Biochemist: What is the target, and where does the binder sit on it?

Structural biologist: It is RipA, a helix-turn-helix transcriptional regulator from Actinomycetes. The site is a mostly helical surface where arginines lie among serines, threonines and alanines. All structures and binding outcomes here are computed predictions, plausible but unmeasured.

Biochemist: The target sequence is: MPTDPRARAIAEQLIAHPADQRELTAWADHVHAGVRTLSRLFRAETGLSFATWRTQVRIRAAIPMLAGGTPVNAAARAVGYRKPSAFIAAFRRVTGHTPGTYLTTPR

The starting design, an 81-residue minibinder, is: MSEKEEIKKLVEEIEKKMKNAKNPFEAILILELILDKVLDSASDRVLNILENLIEFVQNLDFEEYSKEKVIKELLKQVKKN

Here is the predicted structure of the unmutated complex.
Amino acid sequence: MPTDPRARAIAEQLIAHPADQRELTAWADHVHAGVRTLSRLFRAETGLSFATWRTQVRIRAAIPMLAGGTPVNAAARAVGYRKPSAFIAAFRRVTGHTPGTYLTTPR
Amino acid sequence: MSEKEEIKKLVEEIEKKMKNAKNPFEAILILELILDKVLDSASDRVLNILENLIEFVQNLDFEEYSKEKVIKELLKQVKKN
Repeated sequence: MPTDPRARAIAEQLIAHPADQRELTAWADHVHAGVRTLSRLFRAETGLSFATWRTQVRIRAAIPMLAGGTPVNAAARAVGYRKPSAFIAAFRRVTGHTPGTYLTTPR
Repeated sequence: MSEKEEIKKLVEEIEKKMKNAKNPFEAILILELILDKVLDSASDRVLNILENLIEFVQNLDFEEYSKEKVIKELLKQVKKN
């Protein structure tokens, strides 16, 4: 969780609504900041670009849904992916496993 | 450095480095490293182009990925921004 109030407001919104599609420029306008300021805040406070940080939030939000029995296609849509295959690819990048193998593999 | 020259340098570096990216995982890593390298000096335009390009690759599946698609999107972002 970022500590700067502007980055934190964005982070809280994305955690609550992982499907939010707003680009960094729209978020910058929303919190009255420059694009460089937000890019630097996310990188400094999370170690990740905004785009990569959002992907991690989305995948982390999907894990309890999948564990609870939500089908992969429904979980993908719920966290902002239009294509299940893109969700599966991102899930594999973040976790090291496909959704199917993740649910059967110990952490 | 002017923004025009900054963009030209960005495009050249991405084209060069994408030759070695065989999958979206490697492409994202390369783009993250470029972003980190330029974060303190780059214009808002360059940073926005890089963020949008990373987002584009984050939304590709394995079969959709190619370096040509990444370069095509890069040029689209340059024109858009």

If you try Gln58→His in the binder, what do you anticipate for binding?

Structural biologist: A predicted improvement, so this candidate becomes the baseline, the design on which further mutations are made. The glutamine, in binder helix 3, hydrogen-bonds to target Thr52, Thr55 and Arg93. Histidine gives up the bond to Thr55 but rests against both threonines, suggesting that a flat polar ring fits this patch more snugly.

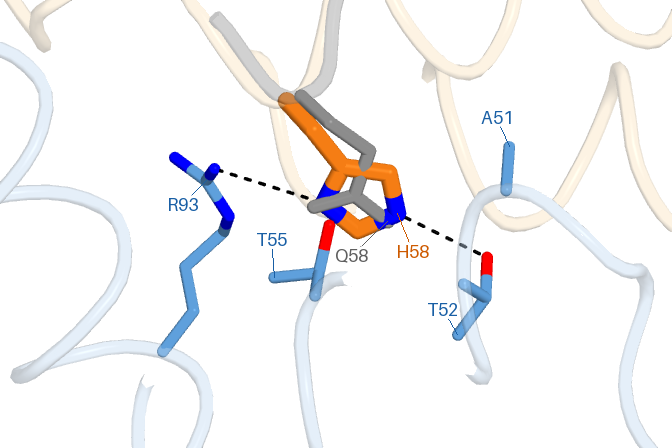
Gln58→His with target Ala51, Thr52, Thr55 and Arg93; the old side chain is gray, the new one orange and the target residues blue. Throughout, dashed lines are the polar contacts of just the one model drawn; the discussion ignores those that don't recur across predictions.

Biochemist: Does Glu51→Tyr + Glu55→Val leave binding intact?

Structural biologist: No, predicted binding is severely impaired, and the baseline stands. In binder helix 3, Glu51 hydrogen-bonds to the backbone of target Phe50 and Ala51, while Glu55 forms salt bridges with target Arg54 and Arg58. The candidate cannot be placed reliably. Losing the carboxylates may be responsible, but the two effects cannot be separated.

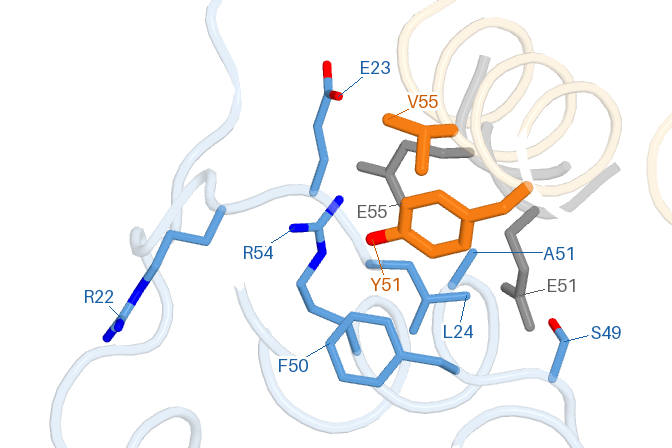
Glu51→Tyr + Glu55→Val with target Leu24, Phe50, Ala51 and Arg54.

Biochemist: Is Asp36→Trp + Glu51→Asp neutral as far as binding goes?

Structural biologist: No, it is predicted to be very detrimental and is dropped. No dependable pose emerges, so I can only infer why. Tryptophan cannot replace the salt bridge from Asp36, in binder helix 2, to target Arg43, and the shorter binder Asp51 may not reach the target backbone.

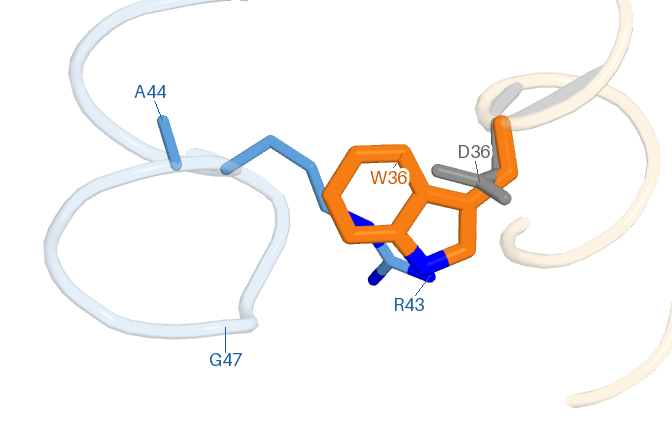
Asp36→Trp laid onto the earlier design's pose, with target Arg43, Ala44 and Gly47.

Biochemist: What would you expect from Phe25→Met + Asn48→Ala?

Structural biologist: Better predicted binding, and both mutations are carried forward. Phe25, in binder helix 2, lies against target Arg93, and Asn48, in helix 3, against target Thr25. Their replacements only graze those partners, so the contacts don't explain the gain.

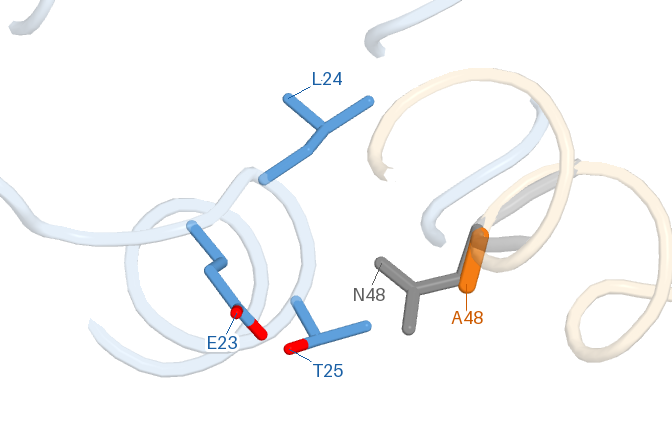
Asn48→Ala with target Glu23, Leu24 and Thr25.

Biochemist: Does binding hold up with Leu39→Ile + Leu47→Ile?

Structural biologist: Yes, and it is predicted to improve, giving a new baseline. In binder helix 2, residue 39 stays against target Ser39 and Arg40, leaves Arg43 and adds a backbone hydrogen bond to Arg36. In helix 3, residue 47 now meets target Val35 as well as Arg36. Binder Glu51 also gains a hydrogen bond to target Ser39, so the pair may seat the helices better.

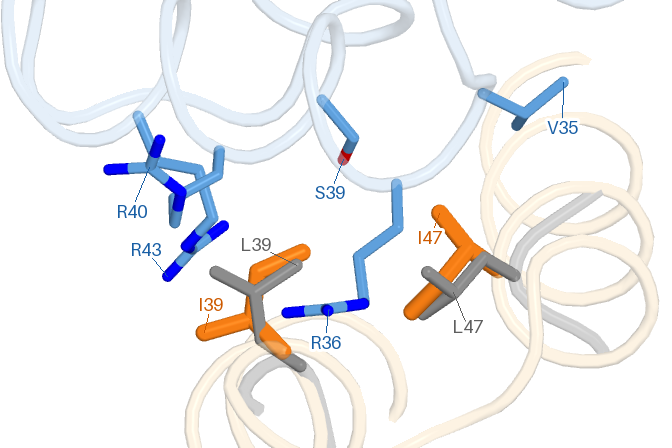
Leu39→Ile + Leu47→Ile with target Val35, Arg36, Ser39, Arg40 and Arg43.

Biochemist: Is Asp36→Glu + Asp40→Asn + Ala42→Glu + Glu64→Gln a neutral change?

Structural biologist: No, modelled binding weakens, so the baseline stays. Binder residues 36 and 64 still touch target Arg43 and Lys83, respectively, but lose their salt bridges. In the binder loop after helix 2, residue 40 keeps its backbone hydrogen bond to target Arg36, while residue 42 loses its own. Any of these losses could contribute.

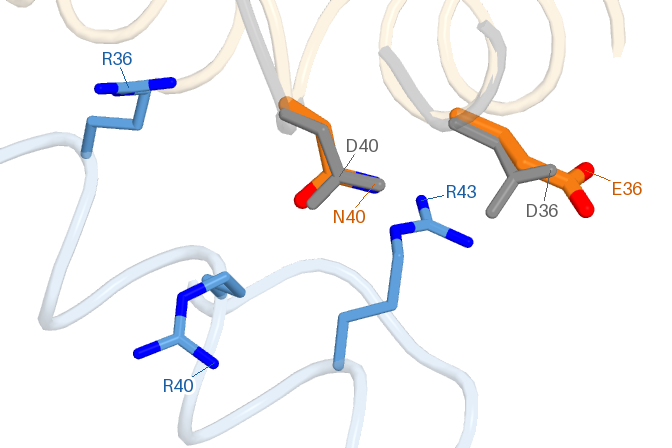
Asp36→Glu + Asp40→Asn with target Arg36, Arg40 and Arg43.

Biochemist: What do you anticipate for Ile7→Val + Glu55→Gln + Asn59→Asp + Phe62→Pro?

Structural biologist: A predicted improvement, and all four join the baseline. Binder residue 55 trades its salt bridges for a hydrogen bond to target Arg54 and contact with Ala51. Binder Asp59 brushes target Arg58, where its charge may help. Pro62, in a binder loop, keeps contact with target Ala89 but not Arg92, and residue 7, in helix 1, has no lasting target contact. No single mutation can take the credit.

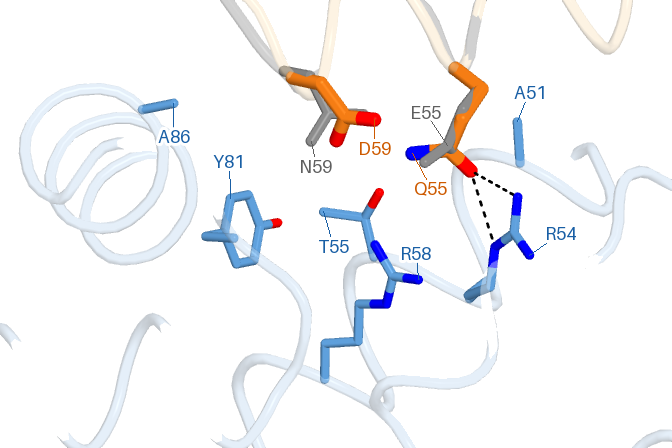
Glu55→Gln + Asn59→Asp with target Ala51, Arg54, Arg58 and Tyr81.

Biochemist: Does Ser41→Glu preserve binding?

Structural biologist: Yes, predicted binding is essentially untouched, and the baseline keeps its serine. Either residue in this binder loop only skims target Arg36, so the added charge apparently finds no firm partner.

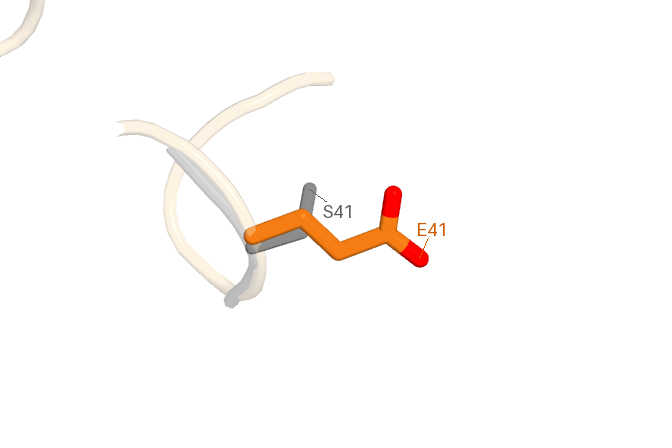
Ser41→Glu, with no target residue close enough to be drawn.

Biochemist: Is Glu32→Leu + Pro62→Asp neutral for binding?

Structural biologist: No, the computed loss is large, and the candidate is set aside without a trustworthy pose. Glu32, in binder helix 2, forms a salt bridge with target Arg43 and hydrogen bonds with Ser49 and Thr52, none of which a leucine side chain can make. Binder Asp62 also puts a charge where proline meets target Ala89. Either could hurt.

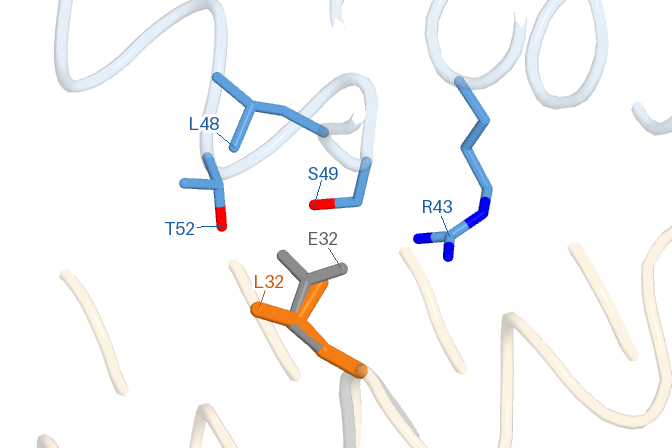
Glu32→Leu laid onto the earlier design's pose, with target Arg43, Ser49 and Thr52.

Biochemist: How would Lys4→Glu + Glu32→Asn + Glu64→Asp + Leu75→Glu fare?

Structural biologist: Essentially no change is predicted, so the baseline remains. Binder Asn32 loses the salt bridge but still hydrogen-bonds to target Ser49 and Thr52, suggesting those bonds matter more than the charge, although new bonds from binder Asn52 and Gln55 to the target backbone may compensate. Binder Asp64 retains the bridge to target Lys83. Binder positions 4 and 75 make no persistent target contact.

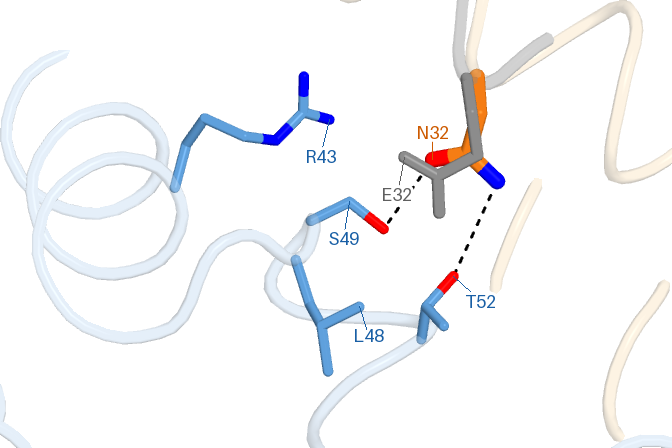
Glu32→Asn with target Arg43, Ser49 and Thr52.

Biochemist: Does Asp59→Tyr + Leu60→Phe leave binding intact?

Structural biologist: No, it impairs predicted binding, and neither mutation is kept. Tyr59, ending binder helix 3, turns faint contacts into a hydrogen bond to target Arg58 and packing against Tyr81. Binder residue 60 hardly reaches target Ala86 either way. Binder Gln55 loses contact with target Ala51, which may offset the gains, but the contacts don't fully explain the decline.

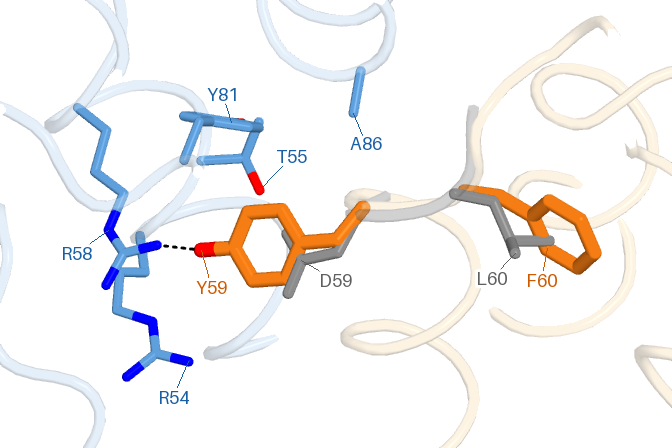
Asp59→Tyr + Leu60→Phe with target Arg58, Tyr81 and Ala86.

Biochemist: Would Ala42→Lys + Asp44→Asn + Leu60→Phe + Asn81→Ser be neutral?

Structural biologist: Yes, about neutral in the prediction, so the baseline holds. Binder residue 42 loses its backbone hydrogen bond to target Arg36, while Asn44, in helix 3, bonds to the backbone of target Val35 as well as Arg36. Binder positions 60 and 81 stay peripheral, and packing gains and losses elsewhere may cancel. Phe60 being tolerated here casts some suspicion on Tyr59 in the previous candidate.

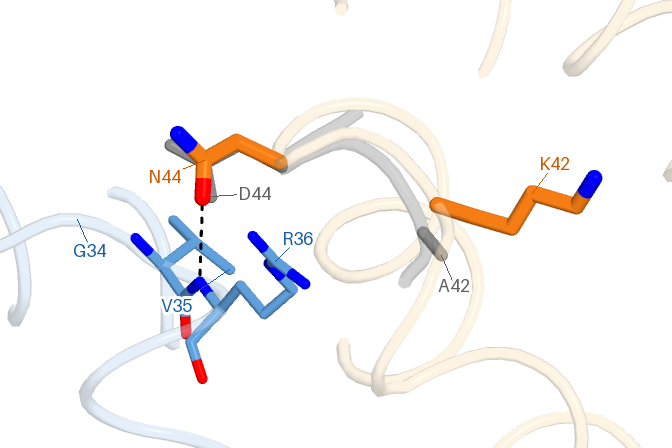
Ala42→Lys + Asp44→Asn with target Gly34, Val35 and Arg36.

Biochemist: If you try Asn52→His, what outcome do you expect?

Structural biologist: Much the same predicted binding, so it isn't adopted. This residue in binder helix 3 already touches target Glu23, and histidine adds a hydrogen bond to it. However, binder Lys80 loses its salt bridge to that same glutamate, so one interaction seems to replace another.

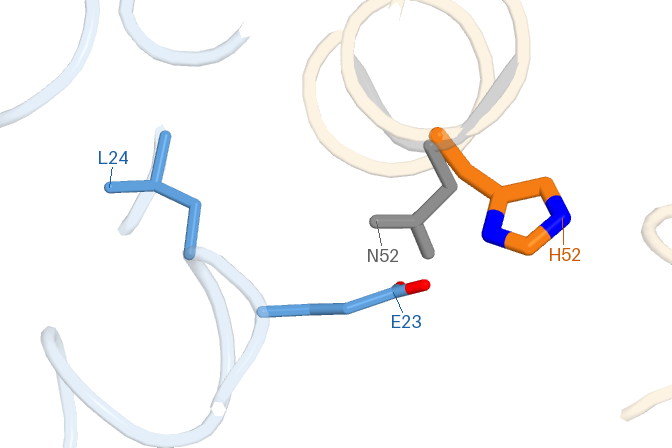
Asn52→His with target Glu23 and Leu24.

Biochemist: Does binding hold up with Glu32→Leu + Ile49→Leu?

Structural biologist: No, predicted binding falls sharply, and the baseline is retained. Again there is no reliable pose. Ile49, in binder helix 3, has no consistent target contact, and its mutation is conservative. Both candidates with binder Leu32 fare badly while the one with Asn32 holds, which points to lost hydrogen bonds, though leucine is never tested alone.

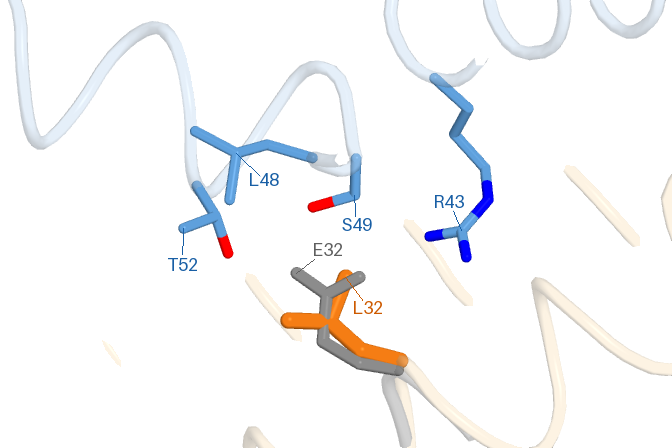
Glu32→Leu superimposed on the earlier design's pose, with target Arg43, Leu48, Ser49 and Thr52.

Biochemist: Is Ile39→Leu + Asp59→Phe + Asp61→Ser + Asn81→Gln a neutral change?

Structural biologist: Yes, computed binding is about level, and the baseline is unchanged. Binder Leu39 regains contact with target Arg43, and binder Phe59 leans on target Tyr81. Conversely, binder loop residue 61 touches target Ser85 without its former hydrogen bond, and some packing elsewhere disappears. Binder residue 81 remains marginal. These effects plausibly balance.

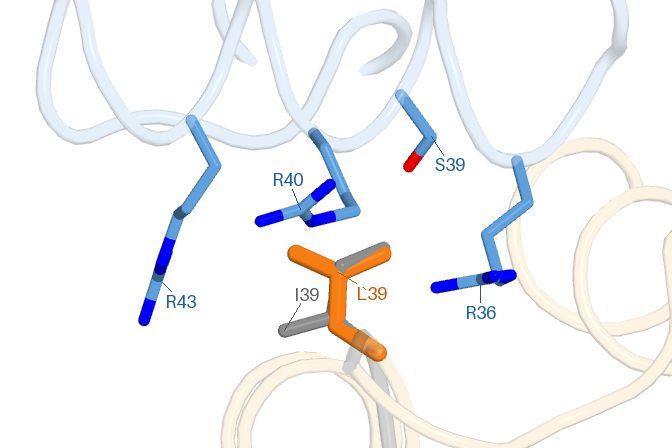
Ile39→Leu with target Arg36, Ser39, Arg40 and Arg43.

Biochemist: What do you anticipate from Met25→Trp + His58→Ser + Asp59→Trp + Pro62→Tyr?

Structural biologist: A steep predicted decline, so none is kept. Binder Ser58 retains the backbone hydrogen bond to target Arg93 but loses histidine's side-chain contacts with Thr52, Thr55 and Arg93. The aromatics maintain or extend their positions' packing, yet binder Leu35 and Glu51 lose contact with target Ser49. Losing histidine is a likely contributor, though the added bulk may also shift the binder.

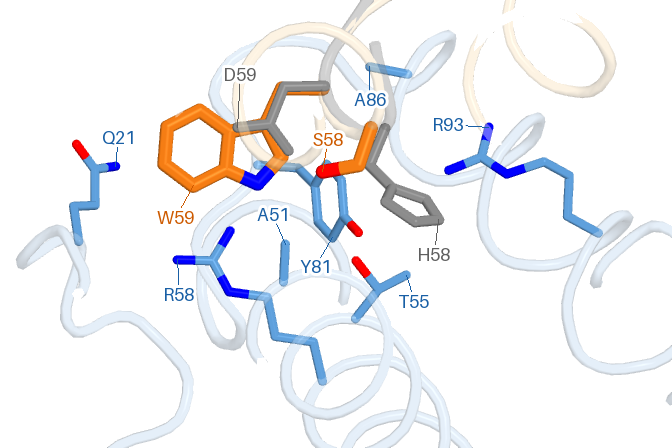
His58→Ser + Asp59→Trp with target Gln21, Thr55, Arg58, Tyr81 and Arg93.

Biochemist: Which design comes out best overall?

Structural biologist: The one carrying Ile7→Val + Phe25→Met + Leu39→Ile + Leu47→Ile + Asn48→Ala + Glu55→Gln + Gln58→His + Asn59→Asp + Phe62→Pro. It is predicted to bind far better than the start, with a confidently modelled interface.

Its sequence is: MSEKEEVKKLVEEIEKKMKNAKNPMEAILILELILDKVIDSASDRVIAILENLIQFVHDLDPEEYSKEKVIKELLKQVKKN

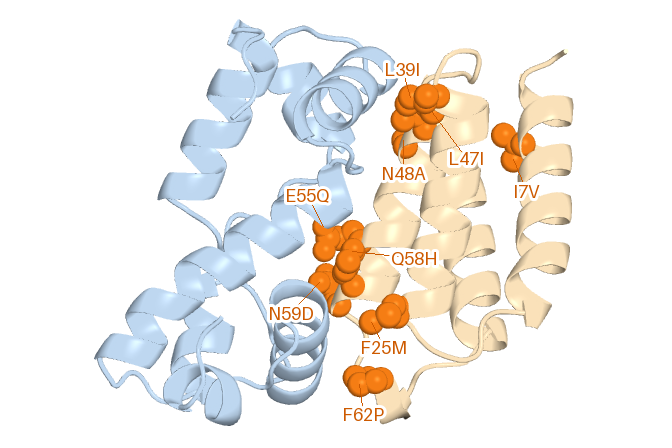
The final complex, with the target pale blue, the binder pale orange and side chains that differ from the start as orange spheres.

Biochemist: So what does this target want from a binder?

Structural biologist: The predictions favor a polar center on binder helices 2 and 3. That means a hydrogen-bonding glutamate or asparagine at 32 for target Ser49 and Thr52, glutamate at 51 for the backbone of target Phe50 and Ala51, and histidine at 58 for target Thr52, Thr55 and Arg93. Of these, only the histidine's benefit is isolated by a single mutation.

Around that center, they favor aliphatic side chains at binder 39 and 47 against the target helix bearing Val35 and Arg40, a polar residue such as glutamine at binder 55, and acids at binder 36, 40 and 64 facing target Arg43, Arg40 and Lys83. They argue against leucine at binder 32, replacing Glu51 or shrinking His58, and candidates with aromatics at binder 59 gain contacts without gaining predicted affinity.